A nanobody against a UbiC transcription regulator-associated domain

A tryptophan in a surface loop was the most distinctive residue of this site, a broad aromatic side chain lying close to an aspartate and a phenylalanine. It belonged to the UbiC transcription regulator-associated domain-containing protein of Brucella intermedia, whose sequence here may represent a single domain. The binder was a nanobody, numbered sequentially along its chain. All structures and effects on binding were computed, and none was measured.

Target sequence: MRRRLGLPEGEILVHMRAVHYGNGQPFQLEDRWVNLRASPELEKADFWQLNANEWLVRNAPYLRADLTFSAENANRRDARLLQTEPGQALLIMHRTTWNALGPITTARVAFQPGHLVSTEKAANRG

Starting nanobody: QVQLQESGGGLVQPGGSLRLSCAASGTISSRDVMGWYRQAPGKERELVASISYGGYEMYAESVEGRFTISRDNVKNTLYLQMNSLKPEDTAMYYCRDTDSDSWGQGTQVTVSS

Structure prediction before any mutation:
Amino acid sequence: MRRRLGLPEGEILVHMRAVHYGNGQPFQLEDRWVNLRASPELEKADFWQLNANEWLVRNAPYLRADLTFSAENANRRDARLLQTEPGQALLIMHRTTWNALGPITTARVAFQPGHLVSTEKAANRG
Amino acid sequence: QVQLQESGGGLVQPGGSLRLSCAASGTISSRDVMGWYRQAPGKERELVASISYGGYEMYAESVEGRFTISRDNVKNTLYLQMNSLKPEDTAMYYCRDTDSDSWGQGTQVTVSS
């Protein structure tokens, strides 16, 4: 991960993991890597009321974000955590954010099989 | 006040496994973040892994994929499963409750051939 992000050896990189449930079923698996220099208060953050993305948006402003969707076959870890079978097709979202100092965070979100992501346009007034 | 008691350390060969436990007692905040830290001789104490009350797990890069943090809220016990241990993992391991800034006394892990 450090090489993928181009981070110097002196920067502290942490890995976060969460499984999110809907109606008692796992619907997404989040793997997130965070540069603690860019988000130093993360070690103490309480995610009971906010997920990690919401916390980071509020507490580590970014200048650039990339968002990529892809398909991957579930490996054994993804399958176990999402309560499905290895080899199932999964929708995968990758998101990376940067500030002026460099990368803040990158995340891989694996969705349960059959999950849909749709865009809906809201009316923009004013 | 939170009191923390670590156990499960020991001497193990490279590639081996250990499971650390931390029993917590006293008044525990519903907003607590509990974690494992380690300190090797001549080095500063560093984060190994933490788990929030909401279930977010956080891991240092050096232990990613090898260590797993978990907690049992009925027993108020924090665990660290340590697999594929390396000599570089040799350190005193401390349990911490971040909300109260409470620390245990530590348990020694030594990885040596």

That tryptophan, target W48, adjoined a site that also took in two strands and a short helix. In the starting model, binder CDR2 ran along the strand carrying target H15 and R17, pairing backbone to backbone, and binder E57 formed a salt bridge with R17. From the framework, binder E61 formed another with target R2, while binder L47 rested on target E43.

The first step was V33I, in CDR1, where the valine had only grazed target E43, K44 and A45. The mutation made the nanobody a poorer predicted binder than the starting design. No reliable bound arrangement emerged. There may have been little room for an extra methyl group, though such light contacts hardly explained the result.

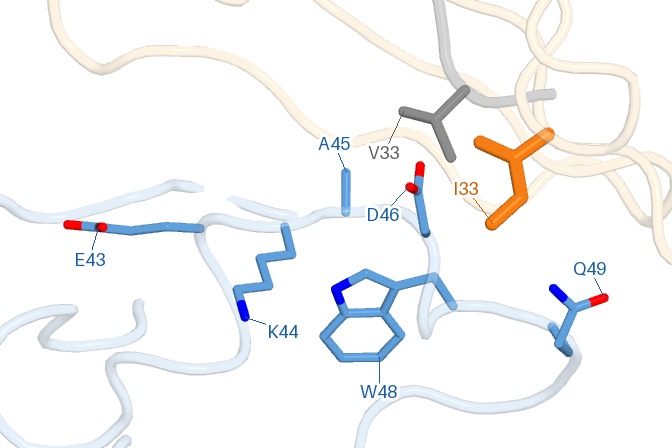
V33I near target E43, K44 and A45, with the old side chain gray, the new one orange and target residues blue. Dashes in these pictures mark polar contacts in a single prediction; the text follows the consensus of the predictions, so the two can differ.

Y59N replaced a CDR2 tyrosine whose backbone hydrogen-bonded to the backbone of target H15. Predicted binding after Y59N was weaker, and the model could not place the nanobody with confidence. Asparagine has the same backbone groups, so the ring may have mattered indirectly, by holding this stretch in shape.

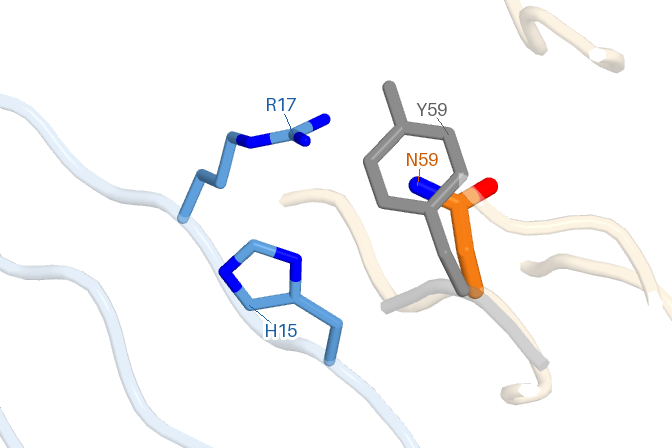
Y59N beside target H15 and R17.

The next step combined V33P/G54N/Y56F. Binder V33 had brushed target E43 to A45, and binder G54 had brushed target W48. Binder Y56 had nestled among target M16, A18, H20, E30, F47, N51 and A52, hydrogen-bonding to E30 and the A52 backbone. With these mutations, computed binding came out weaker than for the starting design, and the complex was uncertain. Phenylalanine lacks tyrosine's hydroxyl, proline restricts the backbone, and asparagine adds bulk where glycine had none. Any of these could have been responsible.

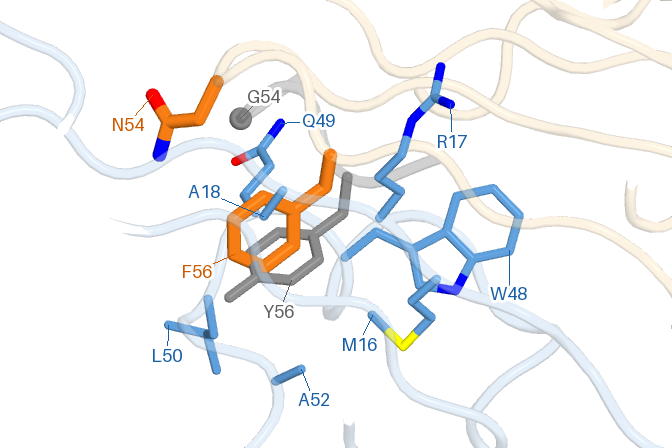
Y56F and G54N with target M16, A18, W48 and A52.

M58L altered a CDR2 methionine that lay against a hydrophobic patch of target V14, M16 and L42. It left the nanobody a poorer binder in the prediction, without a dependable docking position. Leucine is similarly greasy and similar in size, so its branched shape probably suited the patch less well than a flexible, unbranched chain.

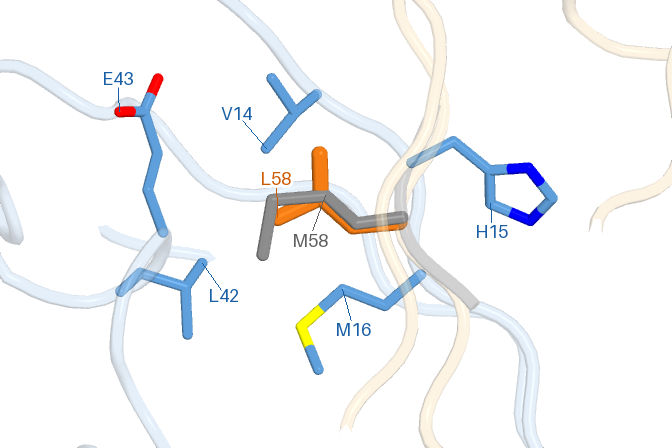
M58L beside target V14, M16 and L42.

Y59V returned to the tyrosine that paired through its backbone with target H15. Modelled binding afterwards was weaker, and no convincing complex formed. Valine generally favors strands, yet it fared as asparagine had. This suggested a role for the tyrosine side chain that its contacts with the target did not reveal.

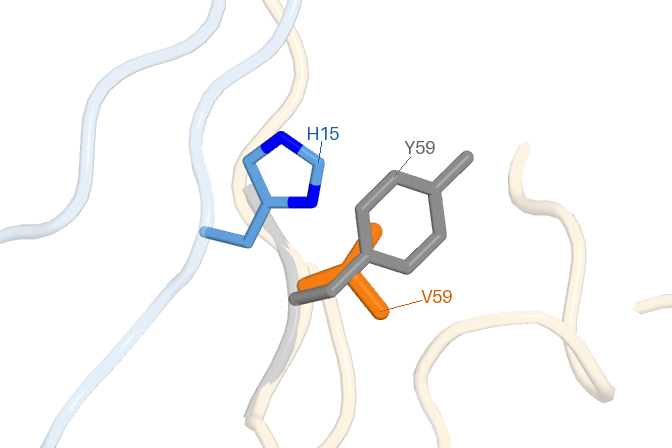
Y59V next to target H15.

R31N exchanged a CDR1 arginine that had leaned on target D46 and formed a salt bridge with it. With R31N, predicted binding came out weaker than for the best design so far, still the starting one. The nanobody's placement became unreliable. A short polar amide perhaps offered neither the charge nor the nonpolar surface to engage this loop.

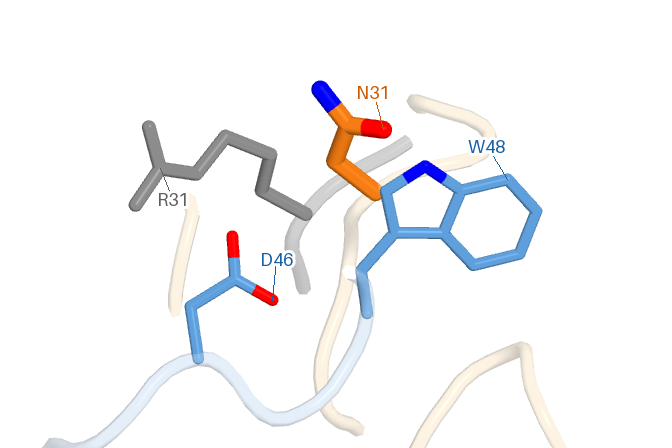
R31N near target D46 and W48.

Y56L, on its own, changed the tyrosine that sat among target M16, A18, H20 and F47 and hydrogen-bonded to target E30 and A52. The mutation gave a poorer predicted binder, for which no trustworthy pose was found. The pocket mixed nonpolar walls with polar partners, and leucine presumably could neither fill it as the ring had nor supply the hydrogen bonds.

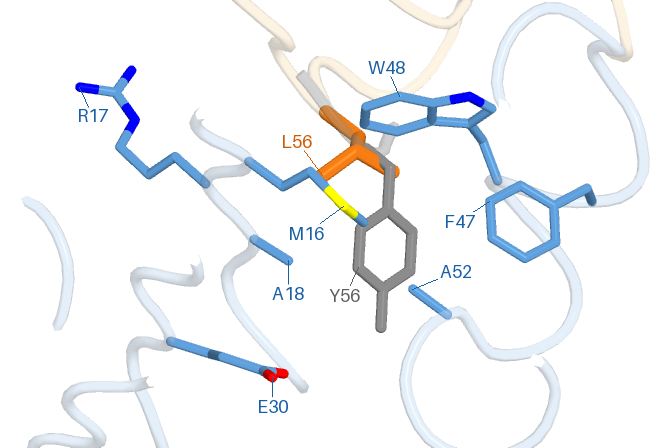
Y56L among target M16, A18, E30, F47 and A52.

R31S put a serine in place of the arginine bridging to target D46. Binding after R31S was computed to be weaker, and the bound arrangement was left in doubt. Like asparagine, serine is small and polar, and it probably had little to offer in exchange for the arginine's contact.

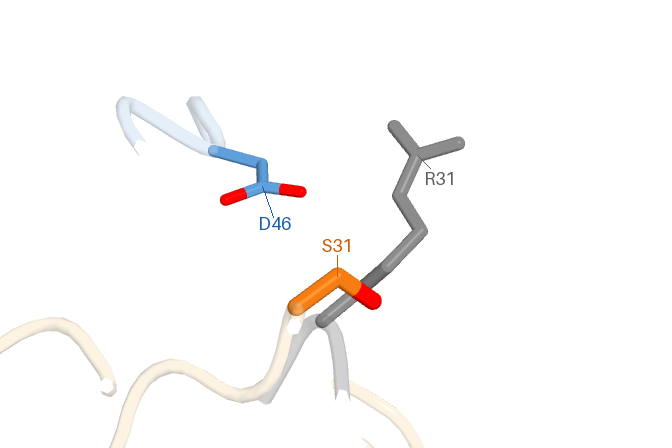
R31S near target D46, with the variant laid onto the earlier design's pose.

G54Y introduced a ring at the CDR2 glycine that had just reached target W48. With it, modelled binding came out weaker than for the best design so far, and no credible pose appeared. Aromatic stacking evidently did not follow from mere proximity. The turn may have needed glycine's backbone freedom, or lacked space for a large side chain.

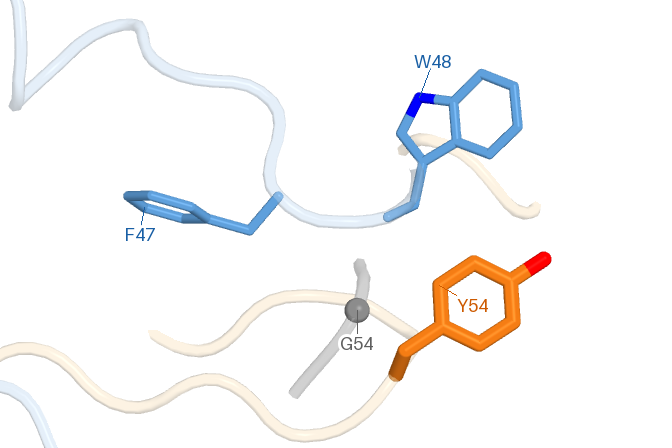
G54Y beside target F47 and W48.

G54M/M58F/T98I then changed the glycine near target W48, the methionine on target V14, M16 and L42, and a CDR3 threonine resting on target K44. Together they made the nanobody a poorer predicted binder, with no settled position on the target. Added bulk at binder positions 54 and 58 was a plausible cause, but the step could not separate the three mutations.

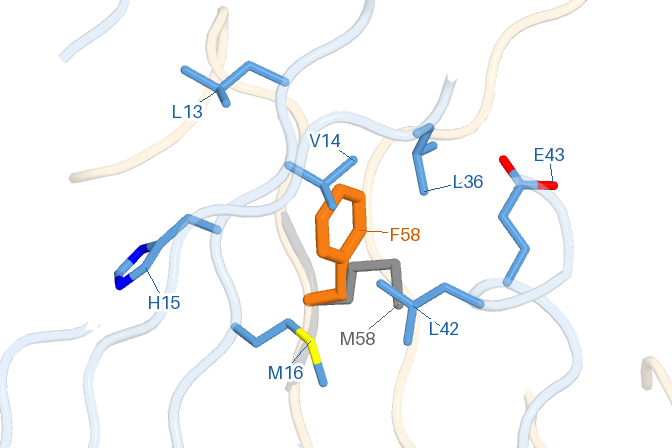
M58F near target V14, M16 and L42, with the variant laid onto the earlier design's pose.

R31V placed a valine where arginine had formed the salt bridge with target D46. Predicted binding after R31V was about the same, and the mutation was not kept. The valine lay against target W48 instead. Nonpolar contact with the tryptophan apparently made up for the lost charge pair, an exchange that asparagine and serine were less equipped to make.

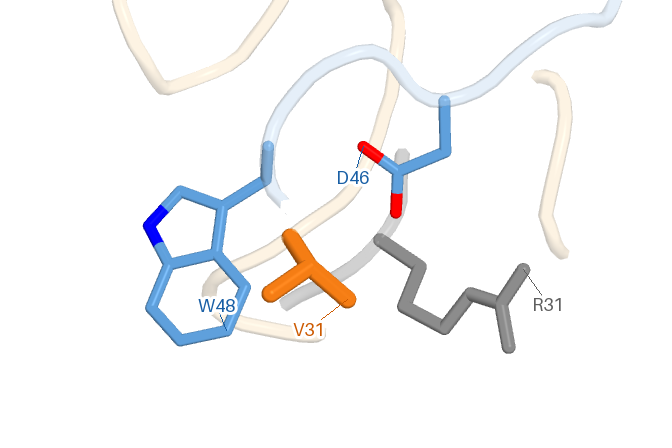
R31V with target D46 and W48.

M58H brought a polar ring to the methionine's place on target V14, M16 and L42. With M58H, computed binding came out weaker than for the best design so far. The model again failed to settle on a complex. A rigid imidazole, with nitrogens that need hydrogen-bonding partners, was probably a poor match for this greasy surface.

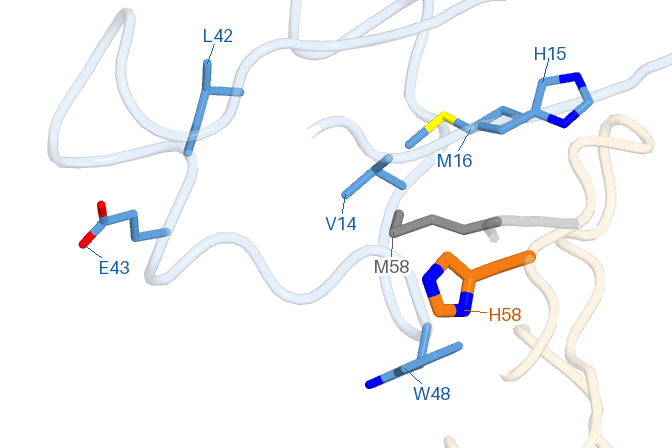
M58H among target V14, M16, L42 and E43.

M34L/Y53S/T98I touched all three CDRs. Neither binder M34 nor binder Y53 had held a steady contact with the target, while binder T98 had rested on target K44. Relative to the best design so far, the combination made the nanobody a far better predicted binder, and all three mutations were carried forward.

The new S53 hydrogen-bonded to target D46 and the backbone of target W48. Binder I98 stayed on target K44, binder L34 made no lasting contact, and binder R96 gained a salt bridge with target E43. Trading a bulky ring for serine may have let CDR2 settle closer to the loop, and isoleucine could suit the nonpolar stem of a lysine. None of the three was tested alone, however, so the gain belonged to the set.

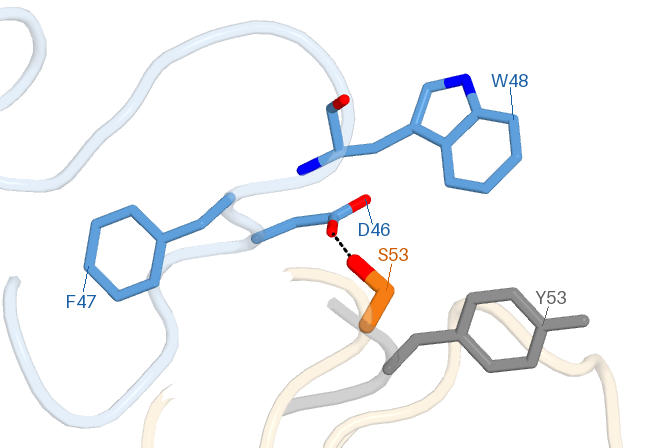
Y53S beside target D46, F47 and W48.

R31L was made on this new background, in which the arginine lay against target W48. Binding after R31L was predicted to be weaker. The leucine only skimmed target D46 and W48, and binder S53 lost its hydrogen bond to the W48 backbone. Hydrophobicity alone thus seemed insufficient. Leucine's shape may have fitted less well than valine's, although the two were tried in different backgrounds.

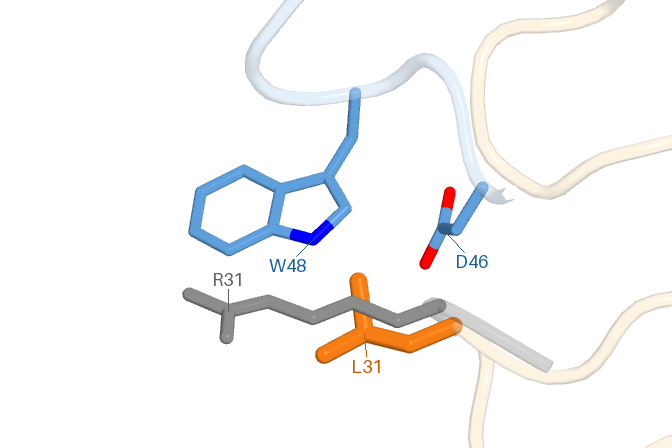
R31L near target D46 and W48.

Y56H swapped one ring for another at the tyrosine still seated among target M16, A18, H20 and F47 and hydrogen-bonded to target E30 and A52. With Y56H, modelled binding came out weaker than for the best design so far. The nanobody adopted a different pose, with the histidine only glancing off target Y21 and Q49. Together with the leucine result, this suggested that tyrosine's size and hydrogen bonding anchored the whole arrangement.

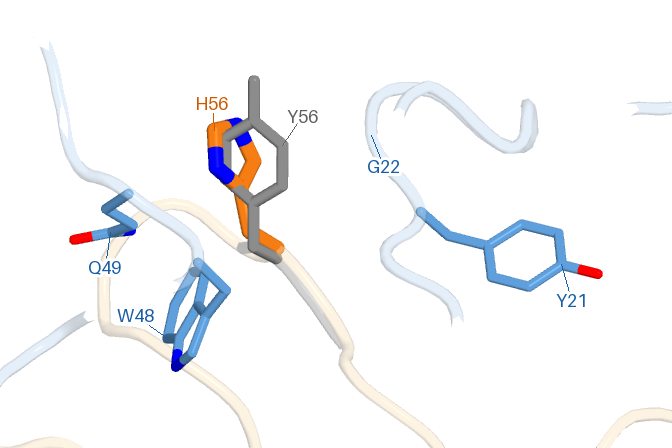
Y56H with target Y21, W48 and Q49, the old binder laid onto the new pose.

S52A removed the hydroxyl from a CDR2 serine in light contact with target A45 and F47. It made the nanobody a better predicted binder and was kept. The alanine touched the same residues just as lightly. Binder S53 gained a hydrogen bond to the target F47 backbone, while binder E64 lost its hydrogen bonds to target H15 and W33. A methyl group may have suited these nonpolar neighbors better, though the mixed changes left the cause unclear.

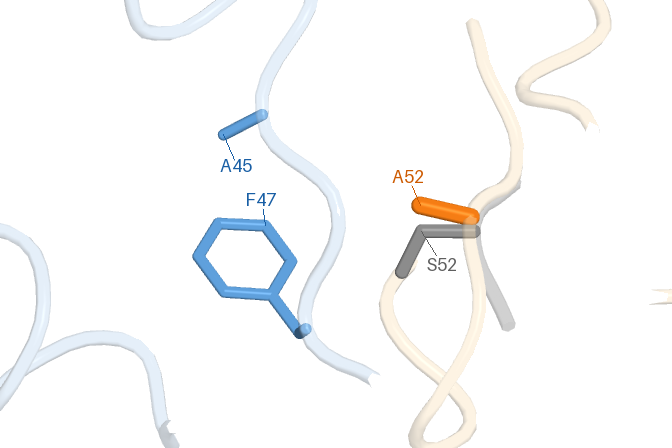
S52A beside target A45 and F47.

D32S neutralized a CDR1 aspartate that had no consistent contact with the target. Computed binding after D32S was stronger, and this became the best design so far. The serine made no steady contact either. Binder V33 came to rest on target D46, but binder S53 lost its hydrogen bonds to target D46, F47 and W48. The contacts therefore did not account for the gain. One possibility was reduced repulsion from acidic target residues such as E43 and D46.

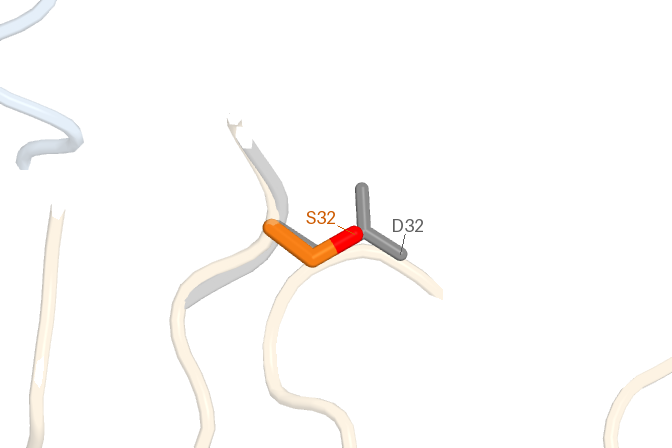
D32S, with no target residue close enough to be drawn.

M58V shortened the methionine spanning target V14, M16 and L42. With M58V, predicted binding came out weaker than for the best design so far, and the methionine stayed. Valine still met V14 and M16 but no longer reached L42. Binder A52 and S53 gained contact with target F47, while binder V33, Y56 and I98 lost contact with target D46, N51 and K44, respectively. Along with leucine and histidine, this pointed to a need for length, flexibility and nonpolar character together.

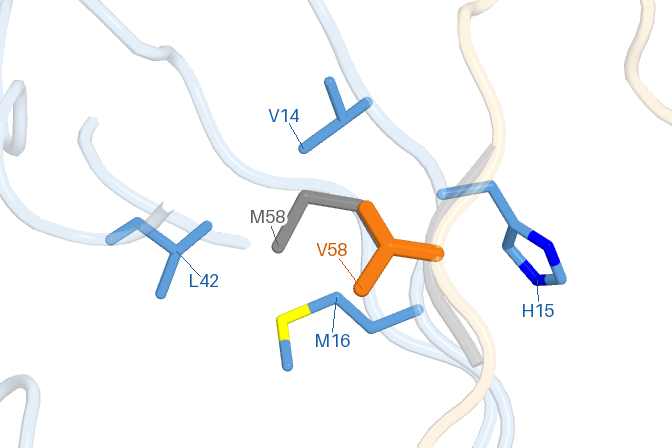
M58V with target V14, M16 and L42.

The best design overall carried D32S/M34L/S52A/Y53S/T98I. It was predicted to bind far better than the start, with a confidently modelled interface.

Final nanobody: QVQLQESGGGLVQPGGSLRLSCAASGTISSRSVLGWYRQAPGKERELVASIASGGYEMYAESVEGRFTISRDNVKNTLYLQMNSLKPEDTAMYYCRDIDSDSWGQGTQVTVSS

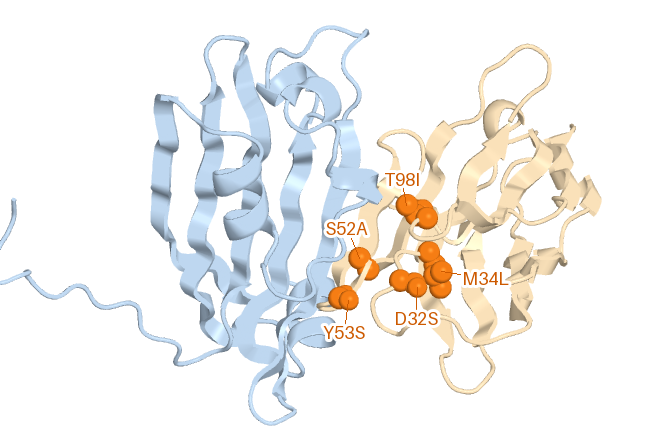
The whole final complex, with the target pale blue, the binder pale orange and side chains that differ from the start as orange spheres.

The predictions favored preserving the CDR2 core. Binder position 56 called for tyrosine, filling the pocket around target M16, A18 and F47 and hydrogen-bonding to target E30 and A52. Position 58 called for methionine, reaching across target V14, M16 and L42. Binder E57 and Y59 paired with the target strand, and Y59 resisted replacement despite bonding only through its backbone. In the final model, salt bridges joined binder R31, E57, E61 and R96 to target D46, R17, R2 and E43, respectively, though of these only R31 was ever varied.

Facing the target loop from A45 to W48, the predictions favored small side chains: alanine at binder position 52, glycine at 54 and serine at 53, which in the final model hydrogen-bonded to the target D46 backbone and lay against W48. That serine was supported only as a set with binder L34 and I98. Neutral serine was preferred to aspartate at binder position 32, and arginine served at 31, with valine comparable in the starting background. The changes to avoid, by these predictions, were short polar residues or leucine at binder position 31, isoleucine at 33, bulk at 54, and any of the tested substitutes for Y56, M58 and Y59.